User: How does this starting design, a 94-residue minibinder, sit on its target, the PTS fructose transporter subunit IIA from Oceanobacillus?

Target: MSDKDLLKSAYISLHENLASKQAVFERIAEIAVNNHITGCKNEIINGLFQRENQSTTGFLDGFAIPHVISETVNHASVFILKNEEGIDWESLDGQETIFFIALLIPEKSQSHHLKLLSAIARLLMDEEIRQKLLQATDKEEISNLLTPAVCNR

Starting binder: DDDEKFEDLSEEEKKLRKIFNRHIKRLENDPDQDVEEAKEIFKEFLKEVSEIAGGKGGKEKAIKLFQLFWVVFKEVAIKRGLDVDIDFDEFVEQ

The two are predicted to dock like this:
């Protein structure tokens, strides 16, 4: 629907203790269901795996961007999970992932997902931003850092 | 102009950011390109970044930019139904 609804405080979860890719996807889907972004938890989990199995969404310095385009998603939404431990994401640099930026995109909005992904990549080009995100301890700080990518695209 | 937003950045970093943004926009604006066109955009990006980042520290910056660019490139390749994969360690050694 609206770009300003992409990332909300309720979509940010810090200090997670997730142990696997499955657990990460279940947590993303749980948050999405709890916030009425979808009514179909299993469809979201399956879609995230289907996209991830085509090519890793892990890229560098502990960041990954799992994402799915699904008819069951009501509004384009960005979710943030920050995990205490590294999880193997088959990232290009061989690093485990602790910072997940998950994108759930409605089927009808799929033409805009590449712009959102590229805006996040442009933001993460900045090493200072990556370090601030990894060190952040509260949701407002993370939201403020990500606003240029999710609100001003 | 993006250059004015980052006055504290080194001249090298300003050039690298402009190169990255230009080629990402090429990928964004041509989502129906075949894989050969997307590969050509990636090769041009690699060449321009390598020319600017020829020093020791510049090579490490170039590698991180390749990693970021690769994620966007793979999304374009997947959308076109192309199964393109690369061993990143081999890629870095070229």
């Amino acid at each position: 629907m609206s770009d300003k609804d992409l990332l909300k405080s309720a979509y940010i979860s810090l200090h997670e203790n997730l142990a696997s890719k499955q657990a990460v996807f279940e947590r993303i889907a749980e948050i999405a269901v709890n916030n009425h972004i979808t009514g179909c938890k299993n469809e979201i989990i399956n879609g995230l795996f289907q996209r991830e199995n085509q090519s890793t969404t892990g890229f560098l310095d502990g960041f990954a961007i799992p994402h799915v385009i699904s008819e069951t998603v009501n509004h384009a939404s960005v979710f943030i999970l920050k995990n205490e431990e590294g999880i193997d994401w088959e990232s290009l640099d061989g690093q485990e992932t602790i910072f997940f930026i998950a994108l759930l995109i409605p089927e009808k909005s799929q033409s805009h997902h590449l712009k959102l992904l590229s805006a996040i990549a442009r933001l993460l080009m900045d090493e200072e931003i990556r370090q601030k995100l990894l060190q952040a301890t509260d949701k407002e700080e993370i939201s403020n850092l990500l606003t240029p990518a999710v609100c001003n695209r | 102009d993006d250059d004015e937003k980052f006055e504290d950045l080194s001249e090298e970093e300003k050039k690298l950011r402009k190169i990255f943004n230009r080629h990402i926009k090429r990928l964004e604006n041509d989502p129906d390109q075949d894989v050969e066109e997307a590969k050509e955009i990636f090769k041009e990006f690699l060449k321009e970044v390598s020319e600017i980042a020829g020093g020791k520290g510049g090579k490490e910056k170039a590698i991180k930019l390749f990693q970021l660019f690769w994620v966007v490139f793979k999304e374009v390749a997947i959308k076109r139904g192309l199964d393109v994969d690369i061993d990143f360690d081999e890629f870095v050694e070229q």

Reply: Binder helix 3 lies across target F59, L60, L92 and the helical stretch from H113 to M125, with its E75 pairing with target R51. Binder helix 1 runs alongside target R122 and M125. Every structure and outcome here is a computed estimate, plausible perhaps, but not measured.

User: The first trial changes F to Q at position 20, N to Y at 21, I to Y at 24 and E to D at 28. F20 rests on target A121, R122 and M125, N21 touches R122, I24 grazes S118 and R122, and E28 meets K115, S118 and R122. Is binding predicted to be worse?

Reply: Yes, worse, and no reliable pose emerges. Losing the phenyl ring from a partly nonpolar patch may contribute, but no change is isolated. The start remains the current lead.

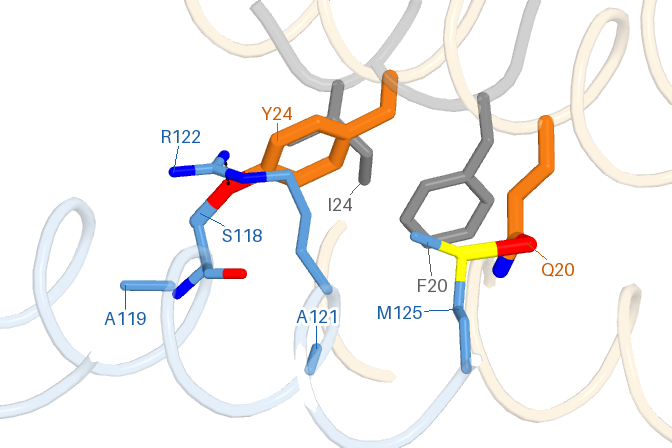
F to Q at 20 and I to Y at 24 near target S118, A121, R122 and M125, with old side chains gray, new ones orange and target residues blue. Throughout, dashed lines are the polar contacts of just the one model drawn; a bond that most other predictions lack is treated as absent in the text.

User: What verdict would you give N to D at position 21, Q to I at 67 and W to Y at 70? N21 touches target R122, and the other two touch L92.

Reply: Favourable; predicted binding goes up, and all three carry forward. D21 forms a salt bridge with R122, I67 spreads over target F59, L60, L92 and D93, and Y70 keeps L92. Both the charge pairing and the wider nonpolar contact could help.

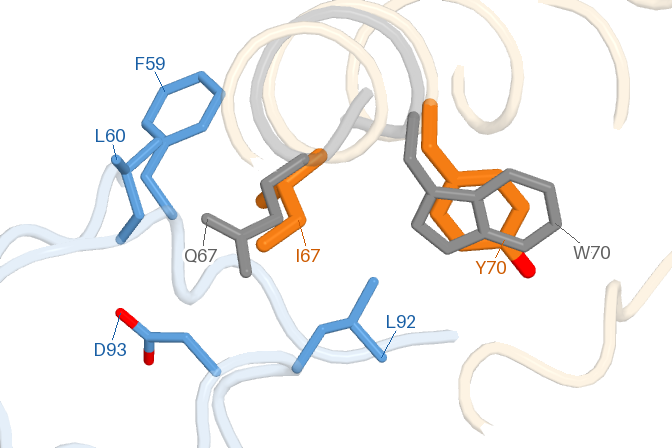
Q to I at 67 and W to Y at 70, with target F59, L60, L92 and D93.

User: How do R to Q at position 17, L to I at 65, and I to V at both 67 and 78 compare with the current lead? R17 and L65 touch target M125, I67 covers the L92 patch, and I78 meets R51 and Q54.

Reply: The variant falls short in predicted affinity. Q17 and I65 keep M125, but V67 loses D93 and V78 loses R51. The valines may be too short.

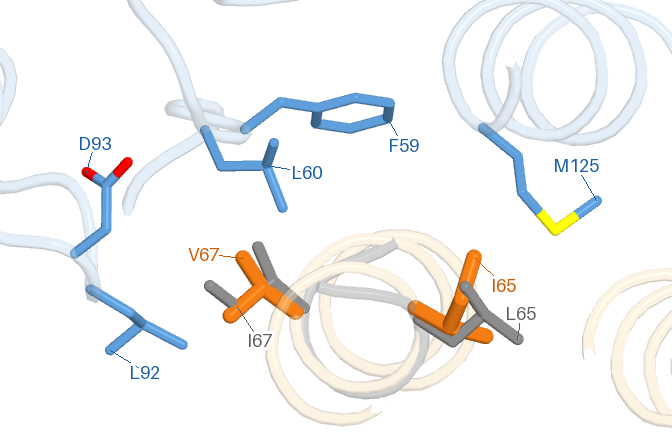
I to V at 67 and L to I at 65, with target F59, L60, L92, D93 and M125.

User: Take D to P at position 2, F to Y at 66, Y to V at 70 and I to V at 78. D2 has no lasting target contact, F66 grazes L92, Y70 rests on it, and I78 meets R51 and Q54. Is this worse?

Reply: Yes, it is predicted to be worse. V70 and V78 keep their partners, while P2 and Y66 have no lasting ones. The contacts explain little.

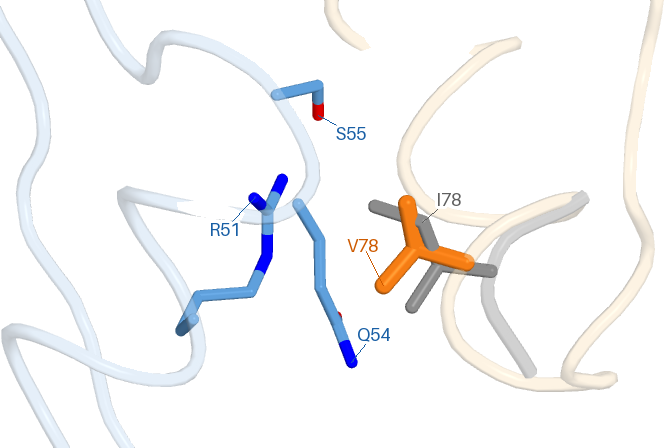
I to V at 78, with target R51, Q54 and S55.

User: What is your verdict on R to L at position 17, G to K at 54 and K to M at 61? Only R17 holds a target contact, with M125.

Reply: Unfavourable; modelled binding goes down. L17 only brushes M125, and the others stay clear of the target. Replacing a loop glycine might strain the binder, but the cause is unresolved.

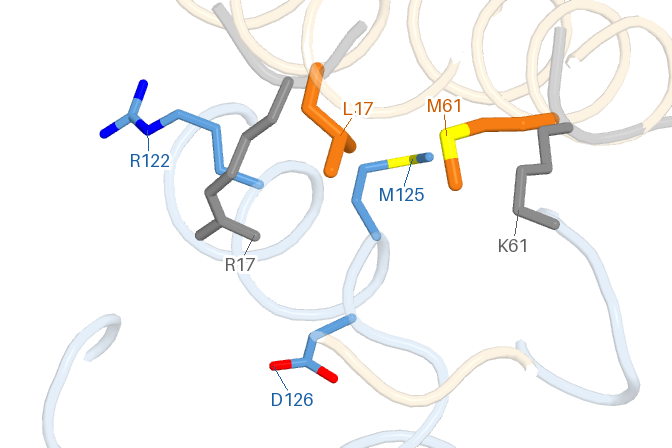
R to L at 17 and K to M at 61, with target R122, M125 and D126.

User: How do K to I at position 64, L to F at 68 and K to T at 74 compare? K64 pairs with target D61, L68 nestles among F59, L60, L124 and M125, and K74 grazes S55.

Reply: They fall far short of the current lead in predicted affinity, with no dependable pose. Isoleucine cannot keep the salt bridge, and phenylalanine may crowd the leucine's site.

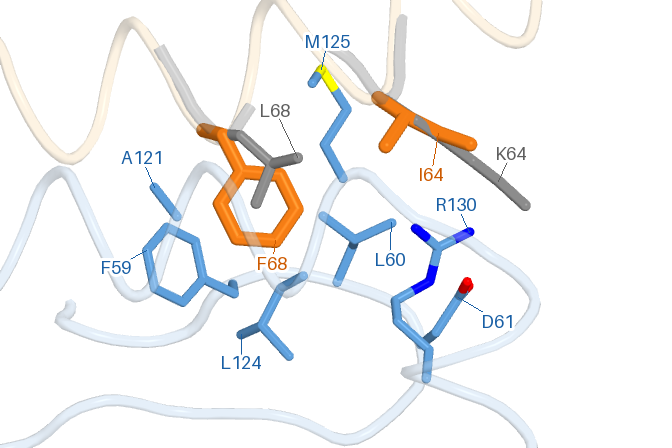
L to F at 68 and K to I at 64, overlaid on the earlier pose, with target F59, L60, D61, L124 and M125.

User: Is I to R at position 78 alone worse than the current lead? I78 lies against target R51 and Q54.

Reply: Yes, predicted binding is worse. R78 keeps both neighbours but puts a positive charge beside R51, so repulsion is a likely cause. Binder I67 also loses target L60.

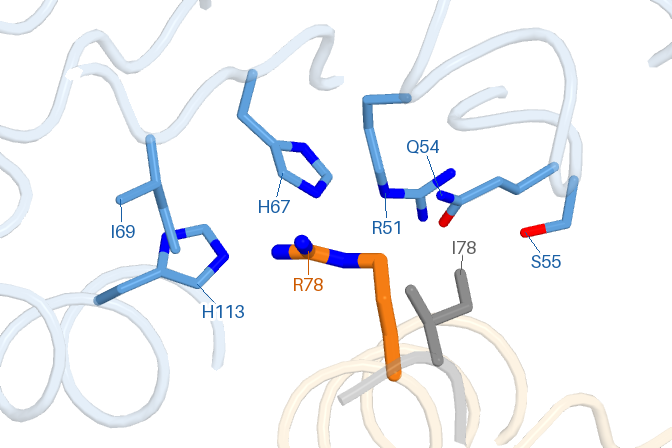
I to R at 78, with target R51, Q54, H67 and H113.

User: How would you judge I to F at position 24 with P to A at 31? I24 skims target S118 and R122, and P31 sits in a loop without a regular target partner.

Reply: Unfavourable; computed binding drops. F24 now lies against S118, while A31 gains nothing. The contacts don't explain the loss, though removing proline might loosen the loop.

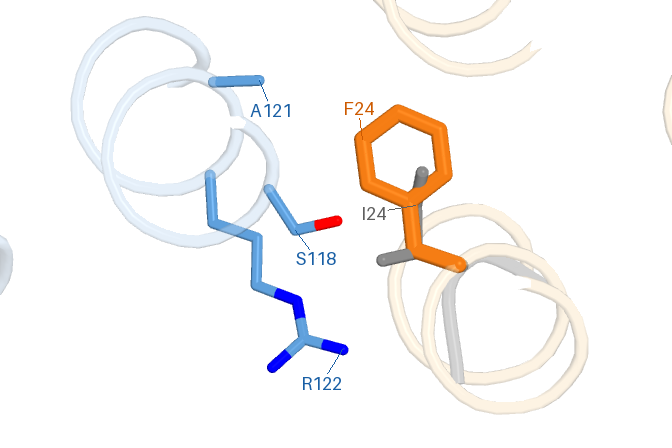
I to F at 24, with target S118, A121 and R122.

User: Where do S to R at position 10 and V to A at 71 stand? S10 has no lasting target contact, and V71 touches F59.

Reply: The variant outperforms the current lead in predicted affinity and replaces it. A71 keeps F59, R10 has no firm partner, and binder K74 gains hydrogen bonds to target S55 and the T56 backbone. Alanine may let the helix settle closer, though neither change is tested alone.

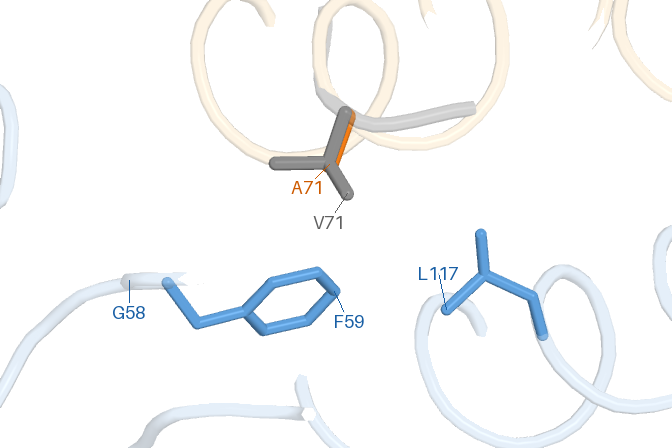
V to A at 71, with target G58, F59 and L117.

User: Are E to M at position 28 and F to Y at 88 worse? E28 touches target K115 and hydrogen-bonds to S118, and F88 rests on L92.

Reply: Yes, worse in the prediction. M28 trades those partners for target L114, and Y88 keeps L92. That trade or the added hydroxyl beside a leucine could be responsible.

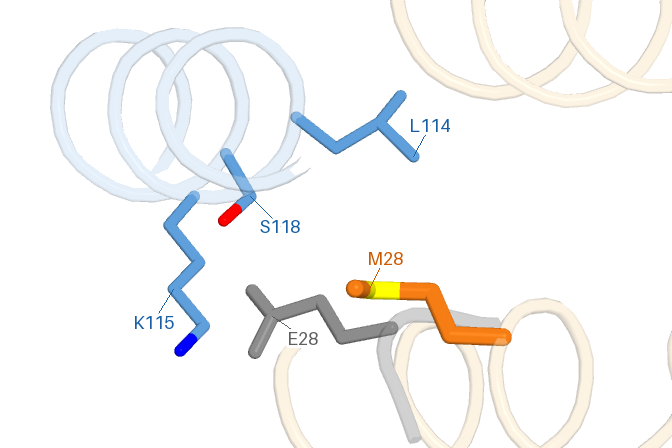
E to M at 28, with target L114, K115 and S118.

User: What about D to N at position 21, E to R at 28 and V to A at 72? D21 pairs with target R122, E28 meets K115 and S118, and V72 touches L114 and S118.

Reply: Strongly unfavourable; predicted binding drops sharply and the pose is uncertain. Removing two acids and adding arginine probably suits K115 and R122 poorly, and alanine offers less nonpolar surface.

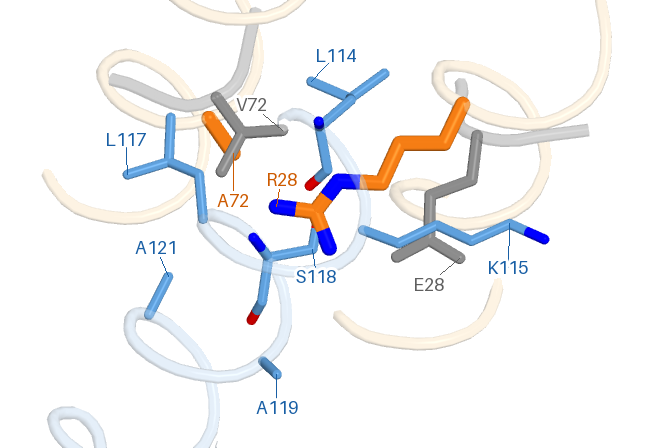
E to R at 28 and V to A at 72, overlaid on the earlier pose, with target L114, K115, L117 and S118.

User: How does L to T at position 65 compare? L65 touches target M125.

Reply: It outperforms the current lead in predicted affinity and is kept. T65 still touches M125, binder L68 gains target A121, and binder K25 is no longer close to the like-charged R122. Threonine may let L68 seat better. Isoleucine here belonged to a losing group, so branching alone may not suffice.

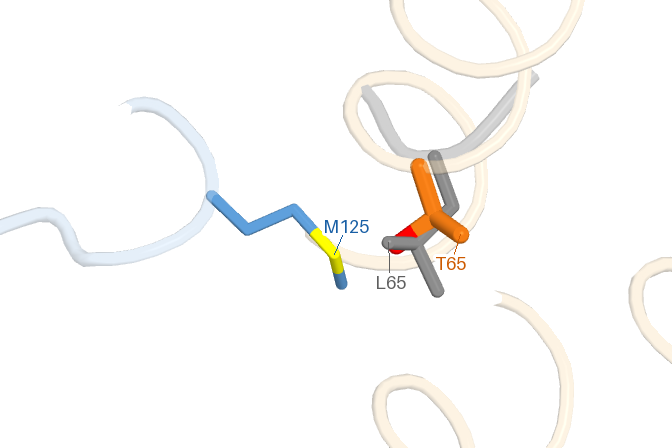
L to T at 65, with target M125.

User: Are E to L at position 28 and K to I at 74 worse? E28 meets target K115 and S118, and K74 hydrogen-bonds to S55 and the T56 backbone.

Reply: Yes, modelled binding is worse. L28 reaches target L114, but I74 only brushes R51 and S55, and binder V72 loses L114 and L117. The lost hydrogen bonds may contribute.

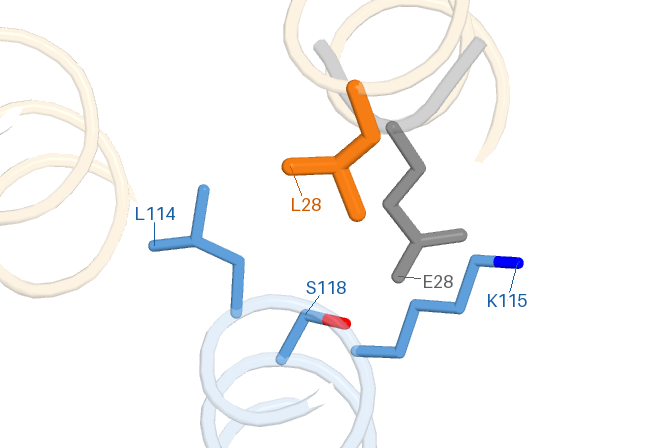
E to L at 28, with target L114, K115 and S118.

User: What verdict do F to H at position 20, V to I at 72 and E to R at 75 get? F20 covers target A121, R122 and M125, and V72 meets L114, L117 and S118. E75 pairs with R51 and hydrogen-bonds to H67 and H113.

Reply: Strongly unfavourable; predicted binding falls steeply and the pose changes. H20 moves to target L92, I72 to L60, and R75 pairs with D61. Reversing the charge facing R51 plausibly disrupts the original fit, though the other changes may share the blame.

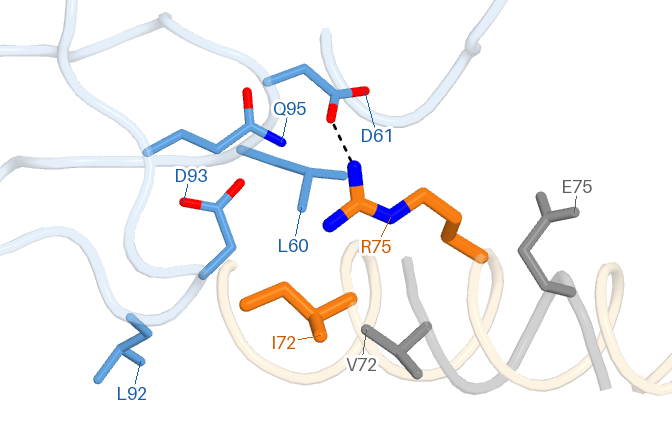
E to R at 75 and V to I at 72, with the old binder overlaid on the new pose, near target L60, D61 and L92.

User: How do F to V at position 20, I to K at 67 and F to K at 88 compare? F20 covers target A121, R122 and M125, I67 touches L60 and L92, and F88 touches L92.

Reply: They fall far short in predicted affinity, without a trustworthy pose. Two lysines probably suit the leucine patch poorly, and valine covers less than phenylalanine.

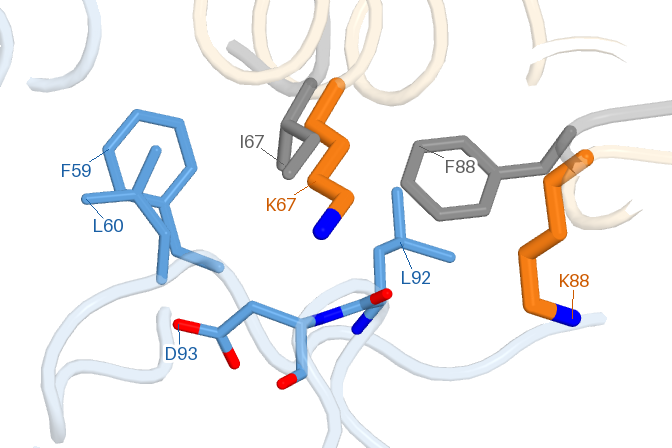
I to K at 67 and F to K at 88, with target F59, L60, L92 and D93.

User: Take E to L at position 12, R to L at 17, E to L at 28 and K to V at 79. E12 has no lasting target contact, R17 touches M125, E28 meets K115 and S118, and K79 grazes Q110 and S111. Is this worse?

Reply: No, it is predicted to be better, and all four carry forward. L17 lies on target R122 and M125, L28 on L114 and K115, and V79 on Q110 and L114, while L12 has no firm partner. Added nonpolar contact may outweigh binder K74 losing S55. Since L17 and L28 also appear in losing variants, their value may depend on accompanying changes.

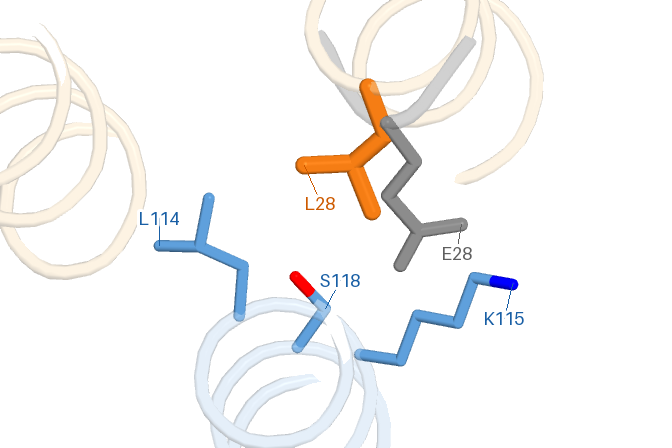
E to L at 28, with target L114, K115 and S118.

User: Which design is best overall?

Reply: That last variant, with a confident modelled interface and far better predicted binding than the start.

Final binder: DDDEKFEDLRELEKKLLKIFDRHIKRLLNDPDQDVEEAKEIFKEFLKEVSEIAGGKGGKEKAIKTFILFYAVFKEVAIVRGLDVDIDFDEFVEQ

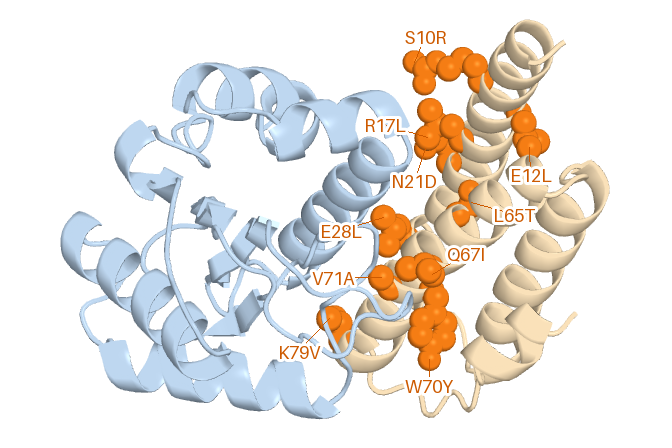
The final complex, target pale blue and binder pale orange, with side chains that differ from the start as orange spheres.

User: What does this target want from a binder?

Reply: The predictions favor a nonpolar centre: binder F20 and L68 against target A121 and M125, and I67 and Y70 against L92, with I67 also covering F59 and L60. Smaller residues suit binder positions 65 and 71, threonine by M125 and alanine by F59. In the final combination, binder L28, V76 and V79 cover target L114.

Around that centre, they favor complementary charges: binder E75 with target R51 and the nearby histidines, D21 with R122, and K64 with D61. The final model also pairs binder R10 with target E128 and binder K61 with target E127.

They disfavor positive charge near target R51, most directly at binder position 78, where isoleucine is retained. Lysines facing target L92, arginine facing K115 and replacements of binder F20 also look risky, though that evidence comes only from grouped changes.